User: The target is a PqqD family protein from Thermoproteota: MSEECRKYVIRVGDKEIFLGPDVMRVLHEYLHRPMSLEELARRLGLETWEEAYEVVKKVPAWALWTPLTMWILRLKKEGCISESEAAEA

The starting nanobody, numbered sequentially along its chain, is: QVQLQESGGGLVQAGGSLRLSCAASGYTGSIFSMAWYRQAPGKEREFVAAIIEDGDPDYADSVKGRFTISRDNAKNTVYLQMNSLKPEDTAVYYCAAKYFDGQYLETYWGQGTQVTVSS

In silico complex, binder last:
Amino acid sequence: MSEECRKYVIRVGDKEIFLGPDVMRVLHEYLHRPMSLEELARRLGLETWEEAYEVVKKVPAWALWTPLTMWILRLKKEGCISESEAAEA
Amino acid sequence: QVQLQESGGGLVQAGGSLRLSCAASGYTGSIFSMAWYRQAPGKEREFVAAIIEDGDPDYADSVKGRFTISRDNAKNTVYLQMNSLKPEDTAVYYCAAKYFDGQYLETYWGQGTQVTVSS
Repeated sequence: MSEECRKYVIRVGDKEIFLGPDVMRVLHEYLHRPMSLEELARRLGLETWEEAYEVVKKVPAWALWTPLTMWILRLKKEGCISESEAAEA
Repeated sequence: QVQLQESGGGLVQAGGSLRLSCAASGYTGSIFSMAWYRQAPGKEREFVAAIIEDGDPDYADSVKGRFTISRDNAKNTVYLQMNSLKPEDTAVYYCAAKYFDGQYLETYWGQGTQVTVSS
């Protein structure tokens, strides 16, 4: 992963989470459908709801407010995901 | 019920400045994020700027360097300082907020304020 793309890695506890298409899809479900922080934690592979909340607090603000497709286009444009990852999203 | 009131819109010449305000009422202390959107006639509503509780502000590419979002946490008010305005910035500007109830986020929208930039 290039150094420029490290800015899309969230650290919580001793874990690192890259804000790639799979993670952001789950976060967008949380933002738009009823889902508890405990369920979000399970979907992200985190141990506690507090860890999930820390992830939500560290997501870039515009990603919370824009469609998932715009986030995926940004990652592709910046070279942080492959063409196949972008197309699969 | 959270209510959002925008103010500060108006008519301005290209190159000028405006400052928009958005005050949240009906509840305070749990507003997680606030944002500005805009909608020009015949276009879809588009993201302009947002700020979250502990994060840095973020901007659409078209306004970076010209617009600044800031937040007064004590008043639950967000501002949008718009400098170097262009006719393309003409739109209705909407404030939005994400309220956190302890597990879920809820989104509230303001009524909008017109910004018109003449050439």

Expert: All structures and binding outcomes here are computed, not measured.

User: How does the first trial, p.Ala35Phe with p.Asp58Asn, fare?

Expert: It scores below the starting design, which remains the reference. Ala35 in CDR1 originally rests against target Trp65, and Asp58 in CDR2 against target Trp62. The variant has no reliable pose; crowding by phenylalanine or the lost charge could be responsible.

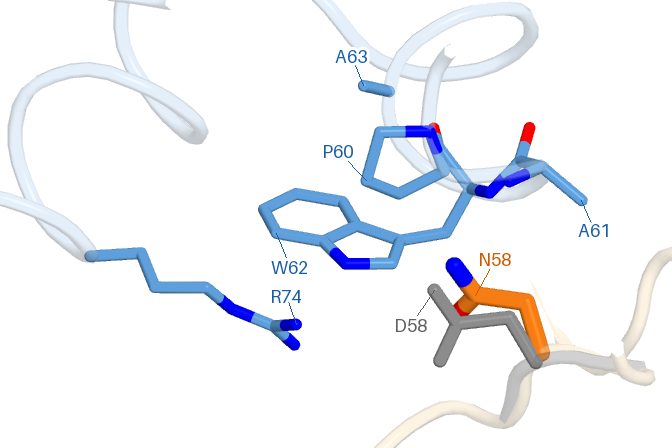
The p.Asp58Asn variant is laid onto the earlier pose, with the old side chain gray, the new one orange, and target Pro60, Ala61, Trp62, Ala63 and Arg74 blue. The close-ups each come from a single predicted structure, whose polar contacts are dashed; the description keeps to bonds found in a majority of the models.

User: What about p.Ala96Val?

Expert: Predicted affinity is lower, so Ala96 stays. This residue at the base of CDR3 also meets target Trp65. The variant cannot be placed confidently, perhaps because branched valine needs more room than the ring leaves.

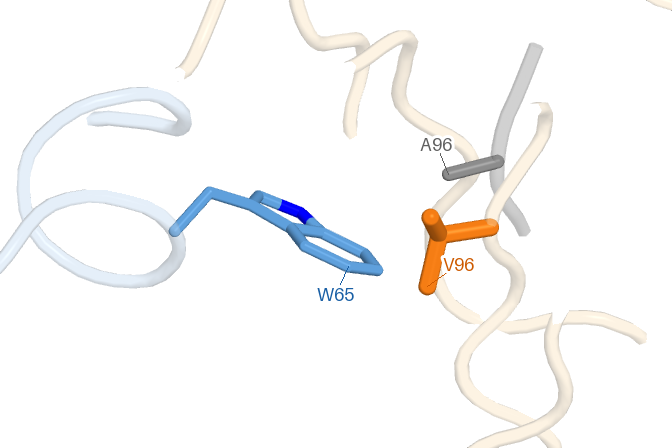
The p.Ala96Val mutation appears beside target Trp65.

User: And p.Gln103Leu?

Expert: It ranks worse and is dropped. Gln103 in CDR3 hydrogen-bonds through its backbone to target Tyr30. Leucine has the same backbone and its pose is uncertain, so that contact does not explain the decline.

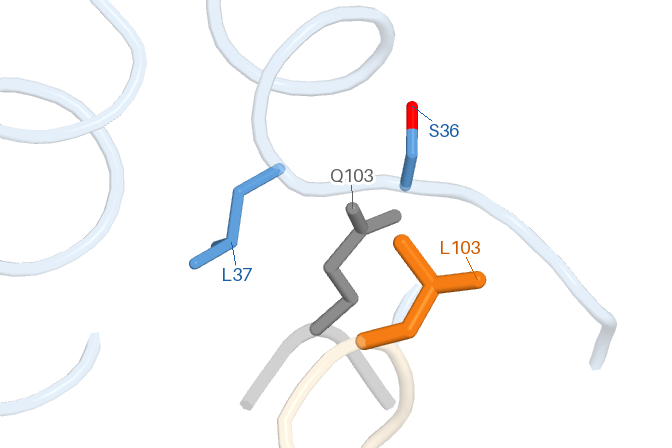
Target Ser36 and Leu37 accompany p.Gln103Leu.

User: What happens with p.Met34Thr and p.Ile52Thr?

Expert: The pair scores above the reference and replaces it. Binder residue 34 in CDR1 still only grazes target Trp65, and residue 52 in CDR2 still lies against target Ala61. Elsewhere, binder Phe32 gains target Tyr53, while binder Phe47 loses target Trp62 and Thr66, and binder Tyr104 loses target Ser36. These shifts offer no clear explanation.

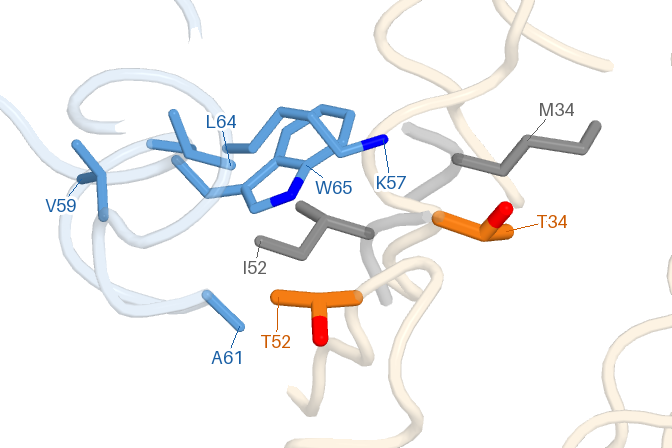
Both p.Ile52Thr and p.Met34Thr appear with target Lys57, Val59, Ala61, Leu64 and Trp65.

User: How does p.Ala96Trp do?

Expert: It is expected to be a far weaker binder and is discarded. Alanine's contact with target Trp65 gives way to an uncertain pose. Together with the valine result, this suggests room for only a small side chain.

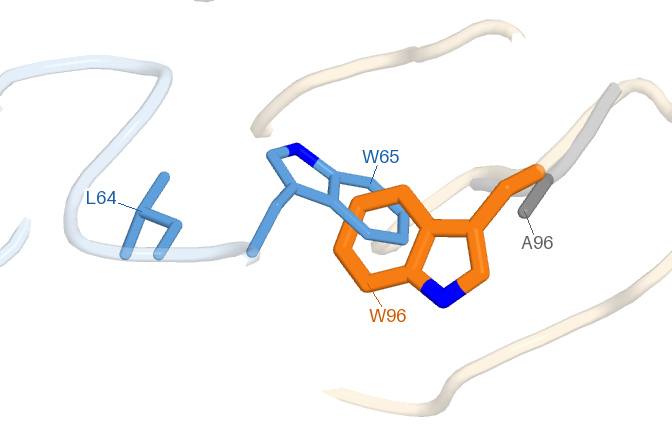
The p.Ala96Trp variant is laid onto the earlier pose beside target Leu64 and Trp65.

User: What of p.Phe32Ile with p.Lys98Tyr?

Expert: They rank far worse, leaving the reference unchanged. There, Phe32 in CDR1 touches target Tyr53, Val56 and Lys57, while Lys98 in CDR3 lies along target Leu64 and Trp65. No dependable pose emerges, and this trial alone cannot separate the mutations.

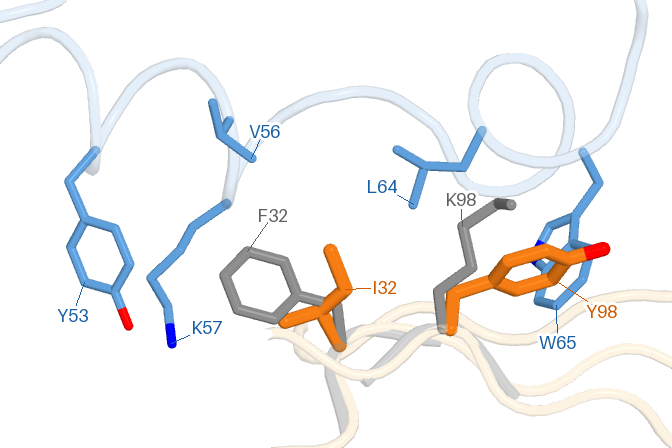
Both p.Lys98Tyr and p.Phe32Ile are overlaid on the earlier pose with target Tyr53, Val56, Lys57, Leu64 and Trp65.

User: And p.Thr52Trp with p.Ala97Met?

Expert: Predicted affinity is much lower, and neither is kept. Binder Thr52 sits against target Ala61, while Ala97 in CDR3 scarcely reaches target Trp65. Both mutations add bulk, which may be why the variant lacks a convincing pose.

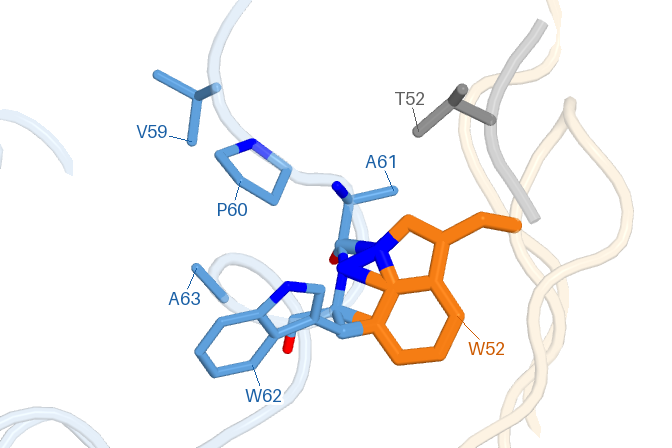
Target Val59 through Ala63 are drawn around p.Thr52Trp.

User: How about p.Phe32Gln and p.Asp58Arg?

Expert: By the model, this variant is far less likely to bind, so the reference stands. Binder Asp58 contacts target Trp62 and forms a salt bridge with target Arg74. The new pose is unreliable, but arginine could repel Arg74, and polar glutamine could sacrifice the hydrophobic packing of binder Phe32.

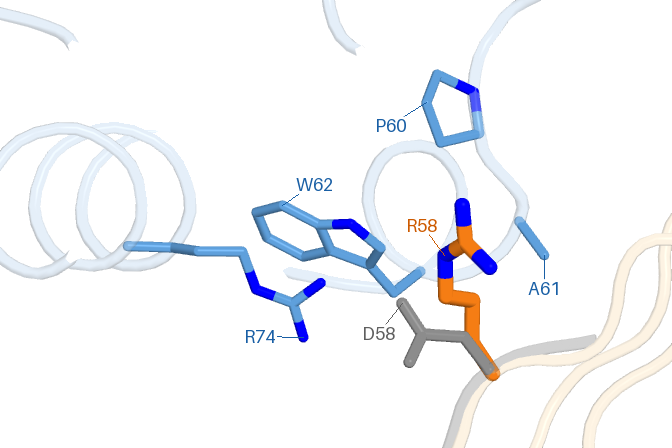
The p.Asp58Arg variant is laid onto the earlier pose near target Pro60, Ala61, Trp62 and Arg74.

User: What do p.Asp58Tyr and p.Lys98Trp do?

Expert: They score below the reference and are dropped. The nanobody docks differently. Its Tyr58 keeps target Trp62 but lacks the salt bridge. Its Trp98 leaves target Leu64 and Trp65 for target Lys58, Val59 and Pro60, hydrogen-bonding to the Lys58 backbone. Either mutation could drive the rearrangement.

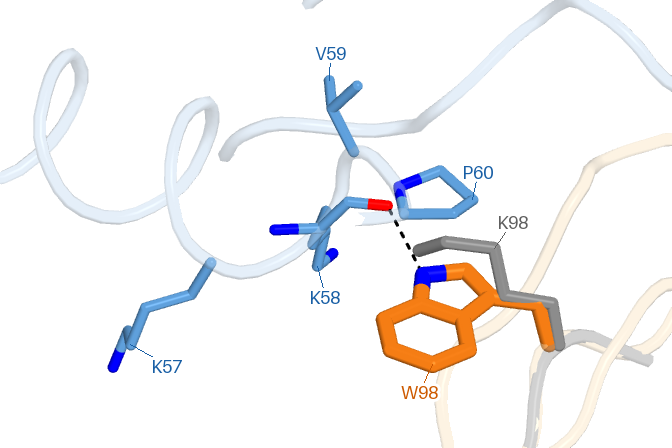
The old binder is laid onto the new pose to show p.Lys98Trp with target Lys57 through Pro60.

User: And p.Ile51Pro with p.Leu105Phe?

Expert: This pair ranks far worse and is set aside. Ile51 in CDR2 only brushes target Ala61, and Leu105 in CDR3 contacts target Leu31. The variant's placement is uncertain: proline might distort the backbone, or phenylalanine might not fit leucine's space.

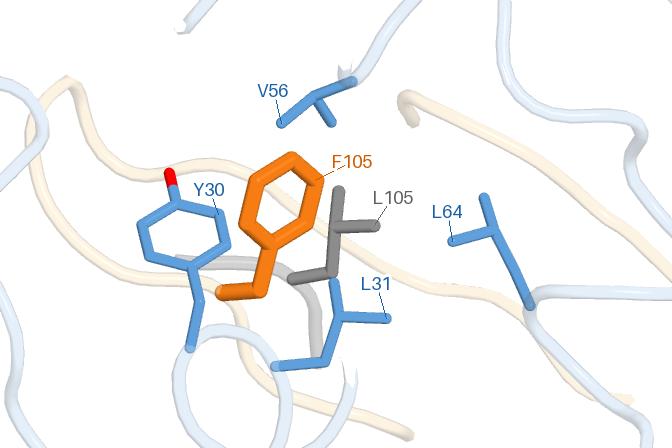
Target Tyr30, Leu31, Val56 and Leu64 accompany p.Leu105Phe.

User: How does p.Glu53Trp fare?

Expert: Predicted affinity is about the same, so Glu53 stays. This CDR2 residue goes from skimming target Lys57 to hydrogen-bonding with its backbone, while binder Lys98 loses target Leu64. The gain and loss may cancel.

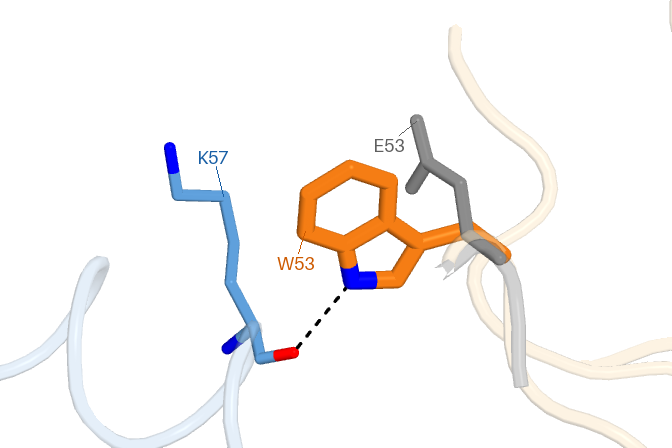
The p.Glu53Trp mutation appears beside target Lys57.

User: What about p.Ala50Met and p.Gln103Tyr?

Expert: They score far below the reference, which holds. Ala50 in CDR2 adjoins target Trp65, whereas binder Gln103 only lightly touches target Tyr30 and Met35. Methionine may crowd the tryptophan, but without a trustworthy pose, the new tyrosine remains a suspect too.

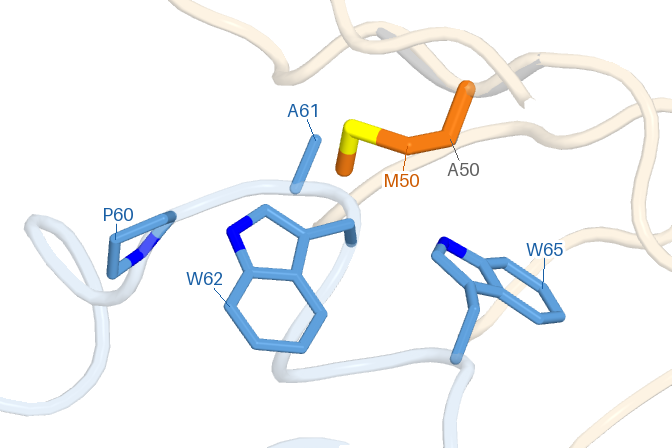
The p.Ala50Met variant is overlaid on the earlier pose with target Pro60, Ala61, Trp62 and Trp65.

User: And p.Phe32Ile alone?

Expert: It is expected to be a stronger binder and becomes the reference. Phenylalanine's packing against target Tyr53, Val56 and Lys57 gives way to glancing contacts with Tyr53, Val56 and Leu64, which does not explain the gain. The result does implicate binder Tyr98, alone or in combination, in the earlier pair's decline.

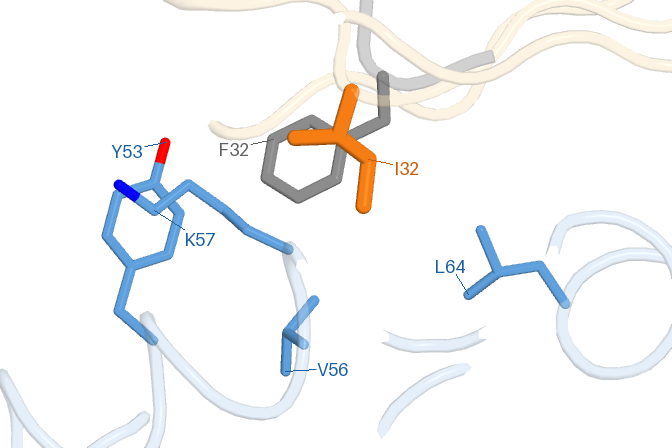
Target Tyr53, Val56, Lys57 and Leu64 are drawn around p.Phe32Ile.

User: What happens with p.Ile32Tyr and p.Phe100Leu?

Expert: Predicted affinity is lower, and neither carries forward. Binder Tyr32 contacts target Val56, Lys57 and Leu64 and hydrogen-bonds to the Val56 backbone, while binder Gln103 gains target Ser36, Leu37 and Glu38. However, Leu100 in CDR3 keeps target Tyr53 but loses Leu37. The added contacts may not compensate for the missing ring at 100, or a ring at 32 may itself be unfavorable.

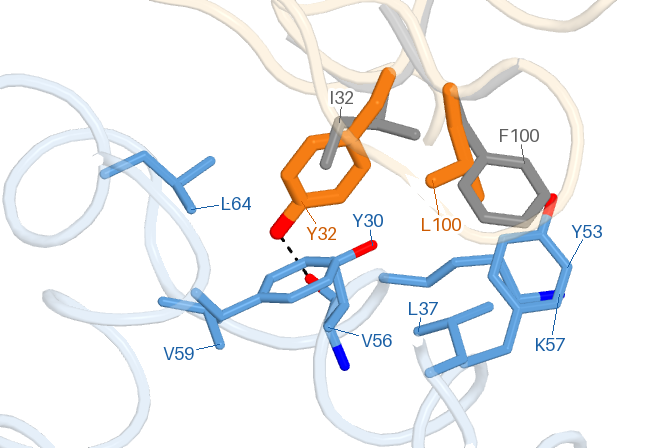
Both p.Ile32Tyr and p.Phe100Leu appear with target residues including Leu37, Tyr53, Val56, Lys57 and Leu64.

User: How about p.Ser30Asp with p.Phe100Tyr?

Expert: The pair ranks better, giving a new reference. In CDR1, serine's faint contact with target Tyr53 becomes a hydrogen bond from Asp30, while binder Tyr100 preserves the ring's packing against target Leu37 and Tyr53. The bond may help, though neither mutation is tested alone.

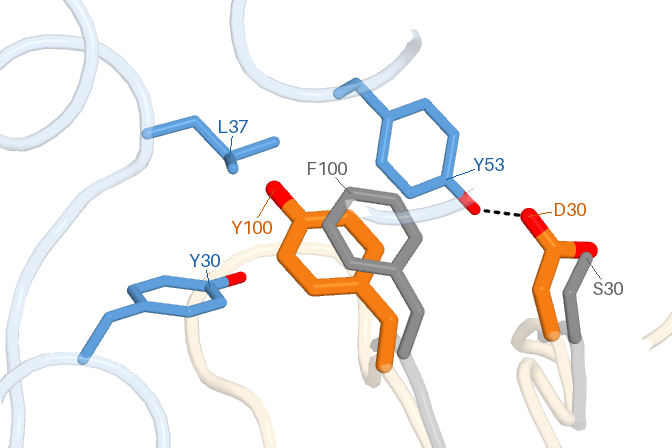
Target Tyr30, Leu37 and Tyr53 accompany p.Phe100Tyr and p.Ser30Asp.

User: And p.Asp30Val with p.Lys98Glu?

Expert: Binding is far less likely by the model, so both are rejected. Valine cannot make binder Asp30's hydrogen bond to target Tyr53. Glutamate shortens and reverses the charge of a side chain lying along target Leu31, Leu64 and Trp65. Either could account for the uncertain pose.

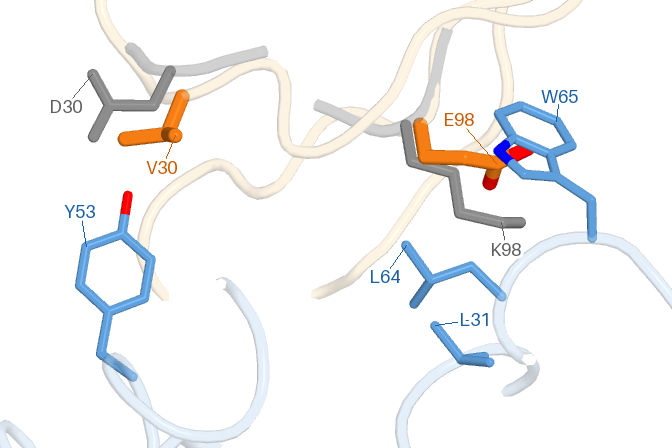
Both p.Lys98Glu and p.Asp30Val are laid onto the earlier pose near target Leu31, Tyr53, Leu64 and Trp65.

User: What about p.Gly29Ser with p.Tyr100Phe?

Expert: Predicted affinity is higher, and both join the reference. Residue 29 in CDR1 has no consistent target contact before or after. The restored Phe100, lacking tyrosine's hydroxyl, reaches target Tyr30 and Val56 as well as Leu37 and Tyr53. Binder Gln103 gains target Ser36 and a backbone hydrogen bond to target Tyr30. Binder Ile32 trades target Tyr53 and Lys57 for Leu64, and binder Asp30 loses its hydrogen bond. Broader hydrophobic packing may outweigh that loss, although Ser29 could contribute through loop shape.

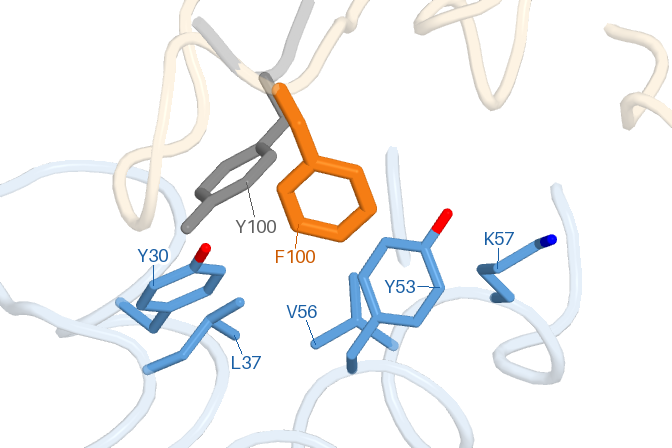
Target Tyr30, Leu37, Tyr53, Val56 and Lys57 are drawn around p.Tyr100Phe.

User: Which design is best overall?

Expert: The current reference, which ranks far better than the start and has a confidently predicted interface. It carries p.Gly29Ser, p.Ser30Asp, p.Phe32Ile, p.Met34Thr and p.Ile52Thr.

Its sequence is: QVQLQESGGGLVQAGGSLRLSCAASGYTSDIISTAWYRQAPGKEREFVAAITEDGDPDYADSVKGRFTISRDNAKNTVYLQMNSLKPEDTAVYYCAAKYFDGQYLETYWGQGTQVTVSS

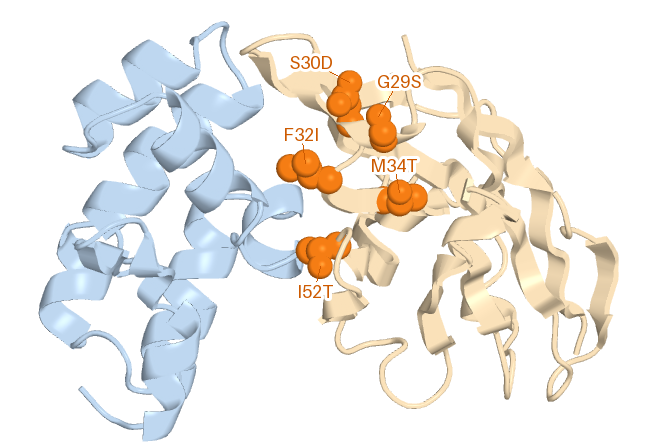
The final complex shows the target in pale blue, the binder in pale orange, and side chains differing from the start as orange spheres.

User: What does this target want from a binder?

Expert: The predictions favor a cradle for target Trp65: small binder alanines at 35, 50 and 96, hydrogen bonds from Ser33 and framework Tyr37, and packing from Phe47, Thr107 and the long Lys98 side chain. They also favor acidic binder Asp58 opposite target Arg74, isoleucine at 32 against target Leu64, and an aromatic ring at 100 against target Leu37 and Tyr53. Binder Gln103, Tyr104 and Leu105 extend the interface across target Tyr30 and Pro34 through Glu38.

The clearest thing to avoid is enlarging binder Ala96. Paired mutations also argue, less directly, against bulk at 35, 50 or 52, proline at 51, and replacing Asp58 or Lys98. Extra contacts alone do not ensure higher predicted affinity.